The target is the Apea-like HEPN domain-containing protein from Nonomuraea jiangxiensis.

Target sequence: MLLTFSELGGIDAVARWLDASLKFQRSLSSLMSVRNTDRIYVENRFLNVTYAAEAFHRLTEGGSYIAPDEYDAVLQAYAAITPTEHRDWFIDKLSYGNEPPLSKRMRKLAARSRPATRNLIGDAGRWAQTISQTRNELTHLAGDSRTFNNGDLYYLSESVYSVMRVCMLLESGVPESALAAKSDCNALNWHKERIRQAIDNIRAQFK

Starting minibinder: SRERRERRRRLLRNVLDLVLLVSDDVVDDPPFAAYPLSDEQLEEYFAGYTPEQRAEIARDAARLRRRVEEAIERILDAQDR

Computed backbone of the complex, before any changes:
């Protein structure tokens, strides 16, 4: 049990959750698919929780790779040296390219959840990088998916689920202090050692 | 309408999702839905409670369920405006 009904904030917290969850419904549905589906390959479990995290961050924080005016300046500079017959194509291909990379989105979610998850995932940068690289390998188009140990991928997926459960509760208005008080609780840390080991094992595969 | 019924079902599912998000161990036991316990499990659960305590628990559960349903109806009414 992460939060009792009283710690959650009672019925008023449920009402706030109902309003907030509509804003990130697509993310919530993807996240909860890994709890409601009896037979899911671990690769799909990982992709679903990672999609939920990316969608949640896009829906609640938005953001861009770099400042929009800086991106426009870079785009125009390269457009100016692009052959005239290709310039419209070049601008069209890159005009929507100012999205933050997945690793940056994951670092922001880790930071948001940190009062509760500071003991769970270890270094946020290593965690975020591991997730981004794993997603890239599982979606690599040039060949078969790289084989990951099923347990490692499962616990990496569980780490994303845990960060996301905290972020969604915070977004719904659960006080940060209520979740921070749970940073050492068994409900968040039950899998801590296996999560840390999974991160180390997966990162070793990329070396 | 069919649309309103579908929106109500989504909101009820979102309540169940909240229960799962606050629970780390109990995926199939949401606080607002009837949990299909056997008669033996129910007797074991209530073995330490008096009839008065059992009635209080049931009344509290019914009150909570009613307040959740009211919150859902308020949201649906607001969406229909």
């Amino acid at each position: 049990m992460l939060l009792t009904f009283s710690e959650l904030g009672g019925i008023d917290a449920v009402a706030r959750w109902l309003d907030a969850s509509l804003k990130f419904q697509r993310s919530l549905s993807s996240l909860m698919s890994v709890r409601n589906t009896d037979r899911i390959y671990v690769e799909n479990r990982f992709l679903n929780v990672t999609y939920a995290a990316e969608a949640f961050h896009r829906l609640t924080e938005g953001g861009s790779y770099i400042a929009p005016d800086e991106y426009d300046a870079v785009l125009q500079a390269y457009a100016a040296i692009t052959p005239t017959e290709h310039r419209d194509w070049f601008i069209d291909k890159l005009s929507y390219g100012n999205e933050p990379p997945l690793s940056k989105r994951m670092r922001k979610l880790a930071a948001r959840s940190r009062p509760a998850t500071r003991n769970l995932i270890g270094d946020a940068g290593r965690w975020a990088q591991t997730i981004s690289q794993t997603r890239n390998e599982l979606t690599h188009l040039a060949g078969d998916s790289r084989t990951f140990n099923n347990g490692d991928l499962y616990y990496l997926s569980e780490s994303v689920y845990s960060v996301m459960r905290v972020c969604m509760l915070l977004e719904s208005g659960v006080p940060e202090s209520a979740l921070a008080a749970k940073s050492d609780c068994n409900a968040l840390n039950w899998h801590k050692e296996r999560i840390r080991q999974a991160i180390d094992n997966i990162r070793a595969q990329f070396k | 309408s069919r649309e309103r019924r579908e929106r109500r079902r989504r909101l009820l599912r979102n309540v169940l999702d909240l229960v799962l998000l606050v629970s780390d161990d109990v995926v199939d036991d949401p606080p607002f839905a009837a949990y299909p316990l056997s008669d033996e499990q129910l007797e074991e659960y209530f073995a330490g409670y008096t009839p008065e305590q059992r009635a209080e628990i049931a009344r509290d559960a019914a009150r909570l369920r009613r307040r959740v349903e009211e919150a859902i109806e308020r949201i649906l009414d607001a969406q229909d405006r």

All structures and shifts in binding described here were computed, not measured.

The first candidate changed the binder's glutamate 6 to arginine, leucine 20 to proline, aspartate 25 to glutamate and phenylalanine 32 to glutamate. It came out behind its parent, the starting design, in the prediction. Pro20 still touched the target's Met32, but nearby binder residues Leu18 and Leu21 lost contact with target Val14 and Tyr161, respectively. Proline lacks the backbone NH that helices hydrogen-bond through and may have distorted the first helix, though it was not tested alone.

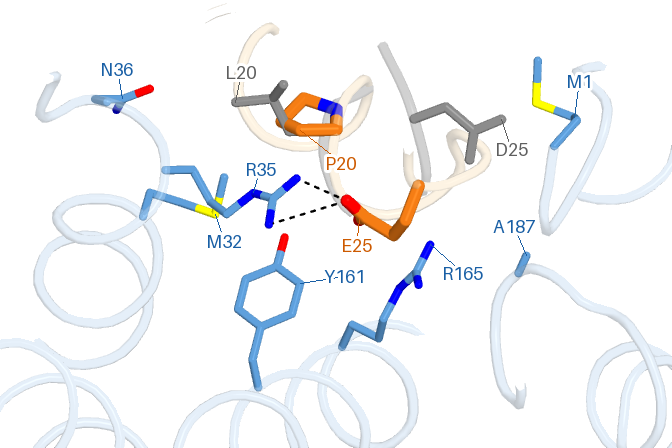
Leucine 20 to proline and aspartate 25 to glutamate, with old side chains gray, new ones orange, and target residues including Met1, Met32 and Arg35 blue. Dashes in these pictures mark polar contacts in a single prediction; the text goes by what most predictions agree on, which may be fewer bonds.

Changing asparagine 14 to arginine, phenylalanine 32 to histidine and valine 68 to alanine left predicted affinity about the same, and the parent stayed. In a shifted pose, Arg14 kept the hydrogen bond to target Ser21, lost the one to Gln25 and reached Leu18 and Leu22. His32 found target Asp38, while position 68 traded target Ile11 for Val14. Gains and losses may have cancelled.

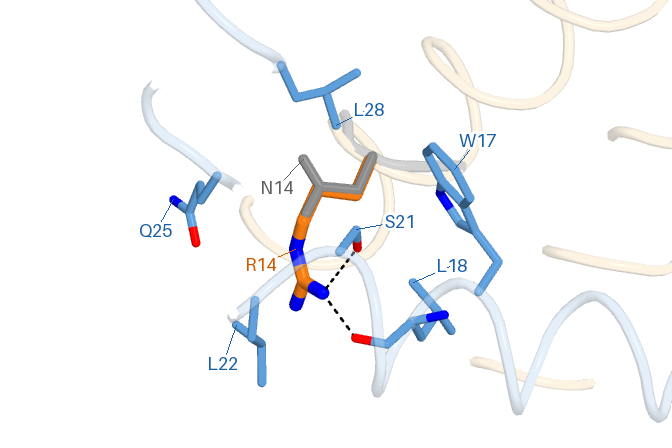
Asparagine 14 to arginine, beside target Trp17, Leu18, Ser21, Leu22 and Gln25.

On its own, leucine 18 to glycine brought a large predicted loss. The leucine had nestled against the target's Leu8, Val14 and Trp17, and without it the binder could not be placed reliably. Glycine probably left this hydrophobic patch uncovered, and may also have loosened the helix.

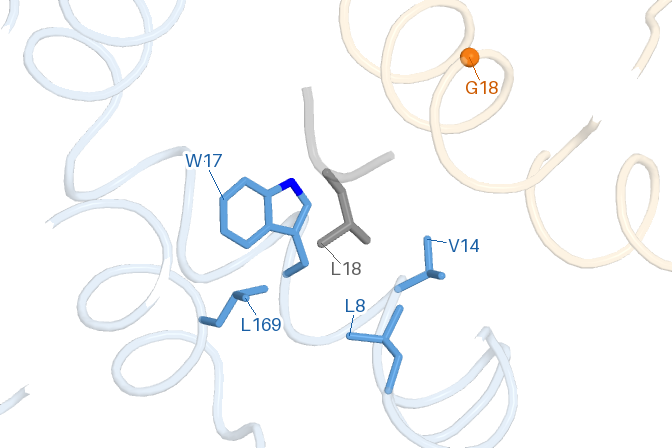
Leucine 18 to glycine, overlaid on the parent's pose near target Leu8, Val14 and Trp17.

The next candidate combined leucine 11 to asparagine, leucine 21 to phenylalanine, leucine 64 to valine and arginine 67 to glycine. Predicted affinity was far lower. The binder docked differently: Leu21 had sat among target Trp17, Met32, Tyr161 and Arg165, whereas Phe21 lay against target Ala187 and Trp190. The ring may have fitted the original site poorly, but the other changes also altered interface residues.

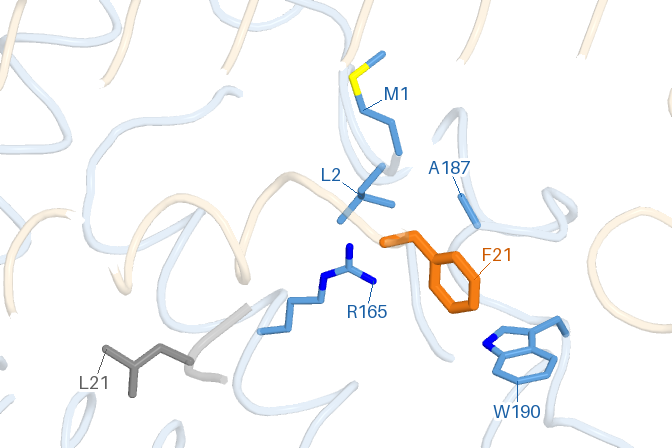
Leucine 21 to phenylalanine, with the parent overlaid on the new pose near target Arg165, Ala187 and Trp190.

Leucine 11 to valine came out roughly level in the prediction and was not kept. The shorter side chain held on to target Leu18 but no longer reached Leu22, and the pose shifted, exchanging some contacts for others. Position 11 therefore seemed to have some latitude.

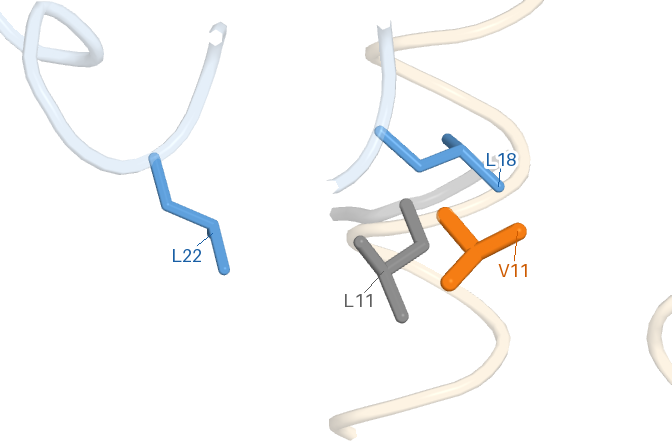
Leucine 11 to valine, next to target Leu18 and Leu22.

With leucine 21 to glutamate, the design fell far behind in the prediction. No dependable bound arrangement emerged. The leucine had been surrounded by the target's Trp17, Met32, Tyr161 and Arg165, so the likely cost was burying a charge in a mostly nonpolar pocket, which even the neighboring arginine apparently could not offset.

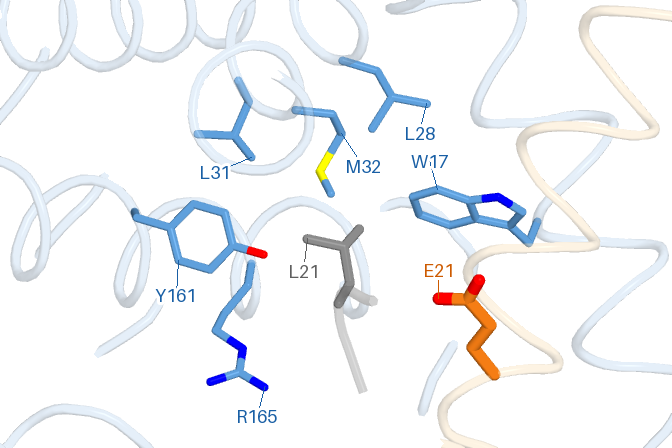
Leucine 21 to glutamate, overlaid on the parent's pose among target Trp17, Met32, Tyr161 and Arg165.

Changing asparagine 14 to alanine lowered predicted affinity. The backbone hydrogen bond to target Trp17 survived, but the side-chain bonds to target Ser21 and Gln25 disappeared and the pose moved. Those polar bonds probably helped hold the helix in register, something a methyl group cannot do.

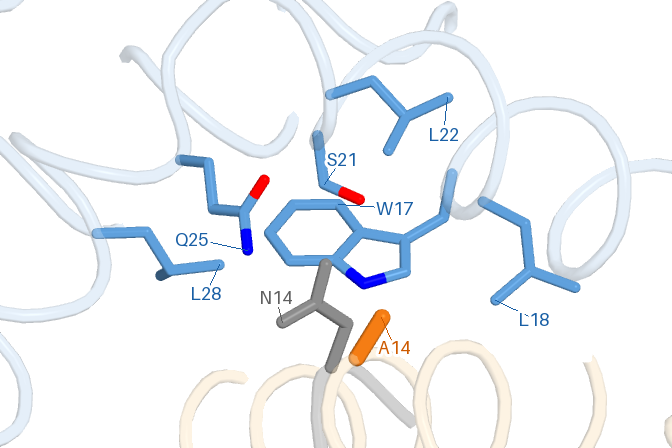
Asparagine 14 to alanine, facing target Trp17, Ser21 and Gln25.

Leucine 21 to glutamate then appeared with arginine 67 to phenylalanine and alanine 71 to arginine, and the result was a large predicted loss. In the parent, Arg67 had rested on target Ile11 and Ala71 had only grazed the target. The new pose was too uncertain to interpret, but Glu21 alone had already been enough to cause such a drop.

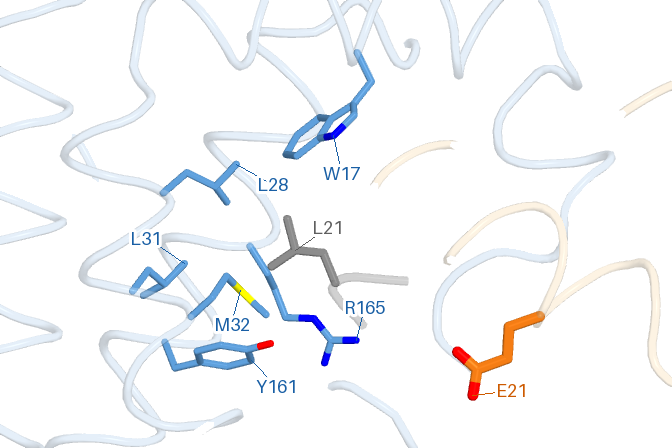
Leucine 21 to glutamate in this candidate, superposed on the parent's pose by target Trp17, Leu28 and Met32.

Proline 31 to valine gave a predicted gain, and this candidate became the parent. The proline, in the binder's second helix, had made no lasting contact, whereas the valine settled against target Phe5. Elsewhere, the backbones of binder Leu20 and Asp24 hydrogen-bonded to target Arg35, and Asp24 formed a salt bridge with target Arg165. Covering an aromatic ring plausibly helped, and removing the rigid proline may have let the preceding loop adjust.

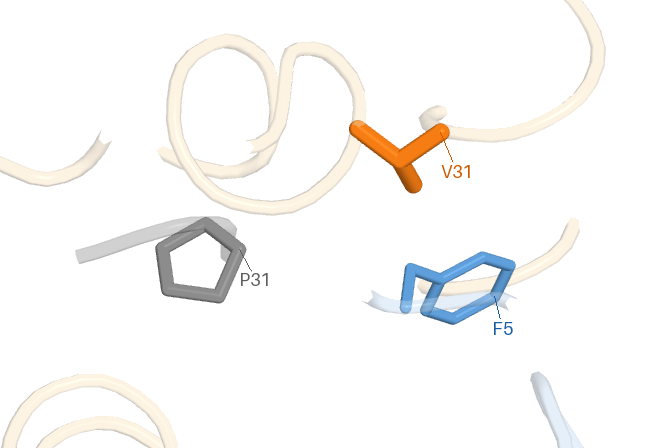
Proline 31 to valine beside target Phe5, with the earlier binder overlaid on the new pose.

Together, leucine 11 to phenylalanine, serine 23 to aspartate and isoleucine 72 to methionine made predicted affinity much lower. In the parent, Leu11 had touched target Leu18 and Leu22, and the backbone of Ser23 had bonded to target Arg165. The candidate had no trustworthy pose, so its contacts could not show which change was responsible.

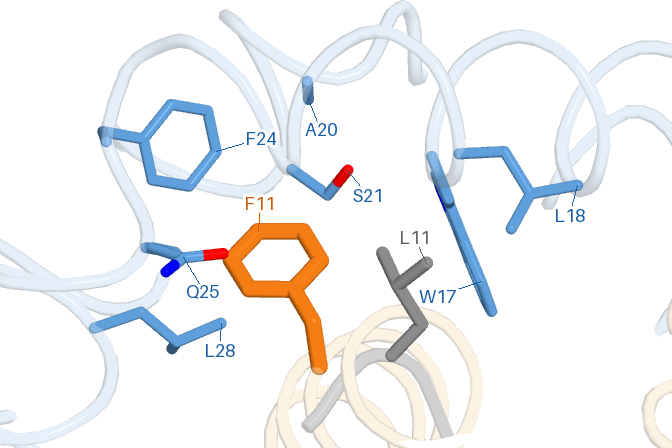
Leucine 11 to phenylalanine, with target residues including Leu18, Ser21 and Gln25.

A candidate carrying leucine 21 to methionine, aspartate 24 to glutamate and arginine 63 to phenylalanine came out behind in the prediction. Met21 exchanged target Met32 for Met168, Glu24 moved the salt bridge from target Arg165 to Arg35, and Phe63 gave up target Ile11. The binder's Asp29 and Val31 also left target Phe5. Even conservative changes may have disturbed the fit, although none was isolated.

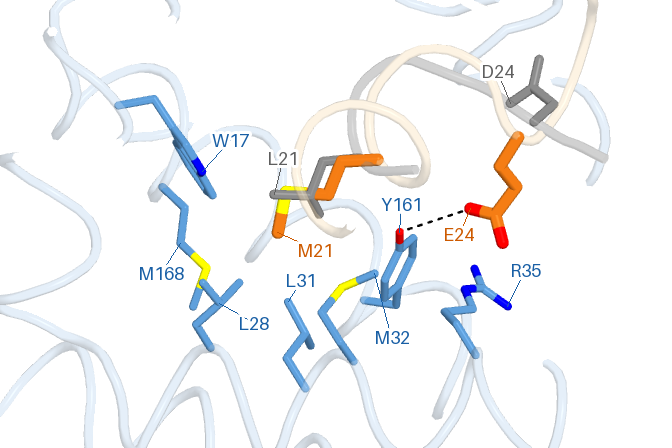
Leucine 21 to methionine and aspartate 24 to glutamate, near target Trp17, Met32, Arg35 and Met168.

The single change of alanine 58 to leucine produced a predicted loss. Neither side chain at this site in the fourth helix made steady contact with the target. Binder Asp29 parted from target Thr4, but the contacts offered no clear explanation.

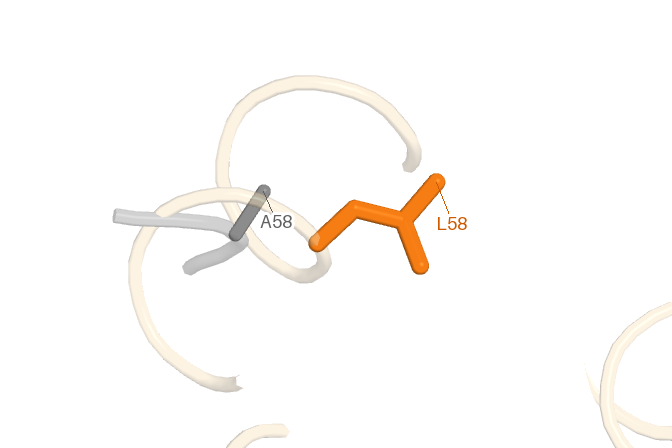
Alanine 58 to leucine, with no target residue near enough to draw.

Next came aspartate 24 to leucine, arginine 63 to asparagine and arginine 67 to phenylalanine, which landed far behind in the prediction. Asp24 had paired with target Arg165, Arg67 with target Asp12, and both binder arginines had leaned on target Ile11. In the shifted pose, Leu24 lay against target Arg35 and Phe67 against target Phe5. The new packing apparently could not replace the charge pairing and the cover over Ile11.

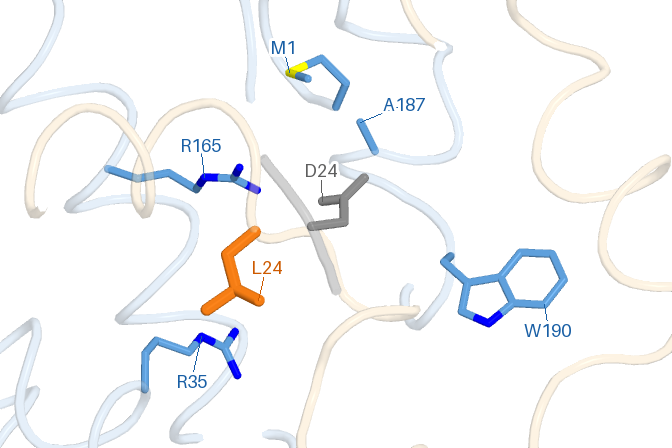
Aspartate 24 to leucine, near target Met1, Arg35 and Arg165.

Predicted affinity dropped sharply with the combination of leucine 11 to tyrosine, valine 22 to tryptophan and serine 23 to methionine.

Val22 had made backbone hydrogen bonds with target Leu2 and Leu3, its side chain touching Leu3 and Leu169. Trp22 instead sat by target Trp17, Met32 and Arg165, the partners of binder Leu21 in the parent, while Met23 met target Leu8 and Trp17. Binder Asn14 lost its bonds to target Trp17 and Ser21. The added bulk may have pushed the helix out of register.

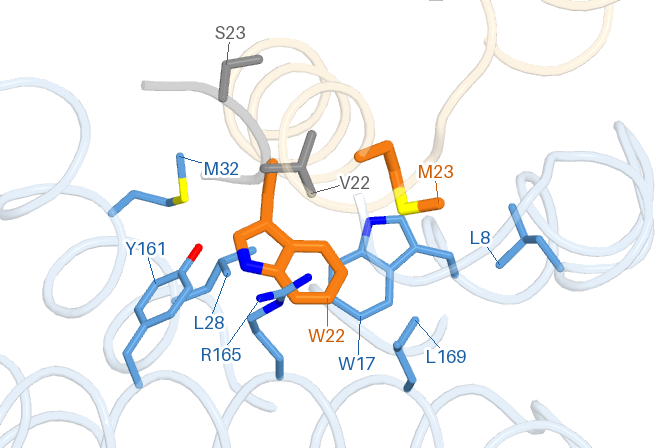
Valine 22 to tryptophan and serine 23 to methionine, with the parent overlaid on the new pose near target Leu8, Trp17 and Met32.

Another candidate changed leucine 11 to arginine, leucine 20 to glutamate, proline 36 to tyrosine and glutamine 79 to leucine. It came out ahead in the prediction, and all four changes were carried forward. Arg11 lost target Leu18 but kept Leu22 and hydrogen-bonded to Gln25. Glu20 retained target Met32 while losing Arg35, and neither Tyr36 nor Leu79 engaged the target steadily. Binder Leu21 regained target Tyr161 and binder Ile72 settled on target Leu18, suggesting better seating, though no single change could be credited.

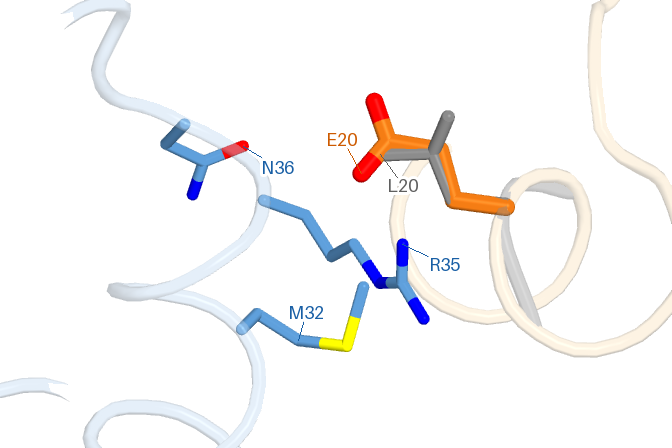
Leucine 20 to glutamate, alongside target Met32, Arg35 and Asn36.

Changing arginine 11 back to leucine, with proline 30 to aspartate and alanine 58 to leucine, raised predicted affinity and gave a new parent. Leu11 again spanned target Leu18 and Leu22, giving up the bond to Gln25. Asp30 and Leu58 had no stable target partners, but binder Asn14, Phe32 and Ile75 gained packing against target Ser21, Met1 and Asp19, respectively. Since Leu58 alone had been a predicted loss, the benefit probably came from the other changes or the new context.

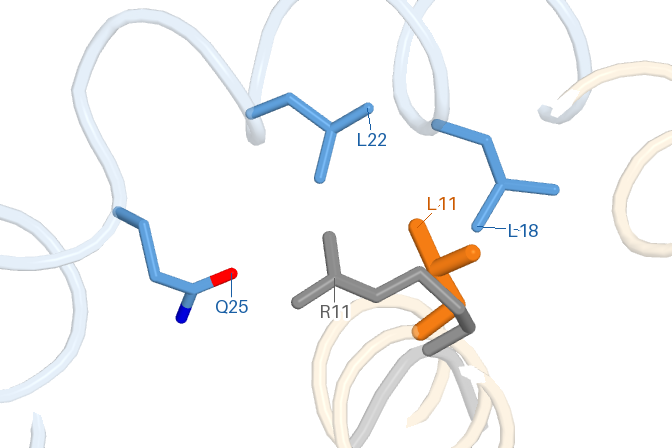
Arginine 11 to leucine, beside target Leu18, Leu22 and Gln25.

That candidate was the best overall, with a confidently modelled interface and far higher predicted affinity than the start. It carried leucine 20 to glutamate, proline 30 to aspartate, proline 31 to valine, proline 36 to tyrosine, alanine 58 to leucine and glutamine 79 to leucine.

Final sequence: SRERRERRRRLLRNVLDLVELVSDDVVDDDVFAAYYLSDEQLEEYFAGYTPEQRAEILRDAARLRRRVEEAIERILDALDR

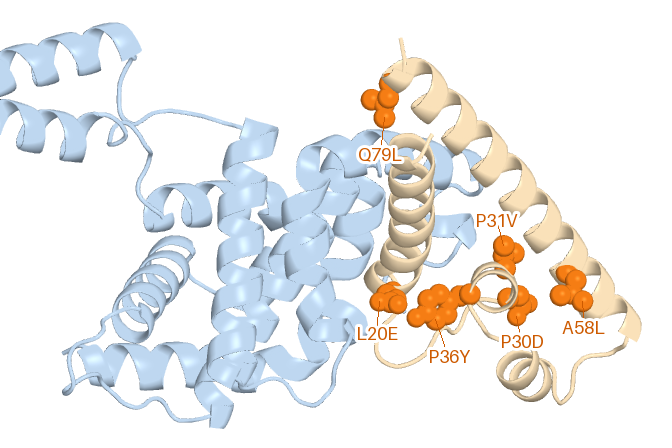
The whole final complex, with the target pale blue, the binder pale orange and side chains that differ from the start as orange spheres.

The predictions favored a first helix anchored by two leucines: binder Leu18 against target Leu8, Val14 and Trp17, and binder Leu21 among target Trp17, Met32, Tyr161 and Arg165. Around them, they favored a compact Val22 by target Leu3 and a hydrogen-bonding side chain at binder position 14, facing target Ser21 and Gln25. Binder position 11 was more forgiving, accepting valine and, alongside other changes, arginine.

Farther out, the preferred designs placed a hydrophobic residue at position 31 against target Phe5, paired Asp24 with target Arg165 and Arg67 with target Asp12, and kept target Ile11 covered. Every predicted gain included replacing a proline in the second helix, though only position 31 was tested alone.

The clearest things to avoid in the binder were removing the side chain at 18, burying an acid at 21 and stripping the polar group from 14. On the weaker evidence of combined changes, the predictions also disfavored proline at 20, aromatic rings at 11 or 21, extra bulk at 22 and 23, and trading the salt bridges for hydrophobic side chains.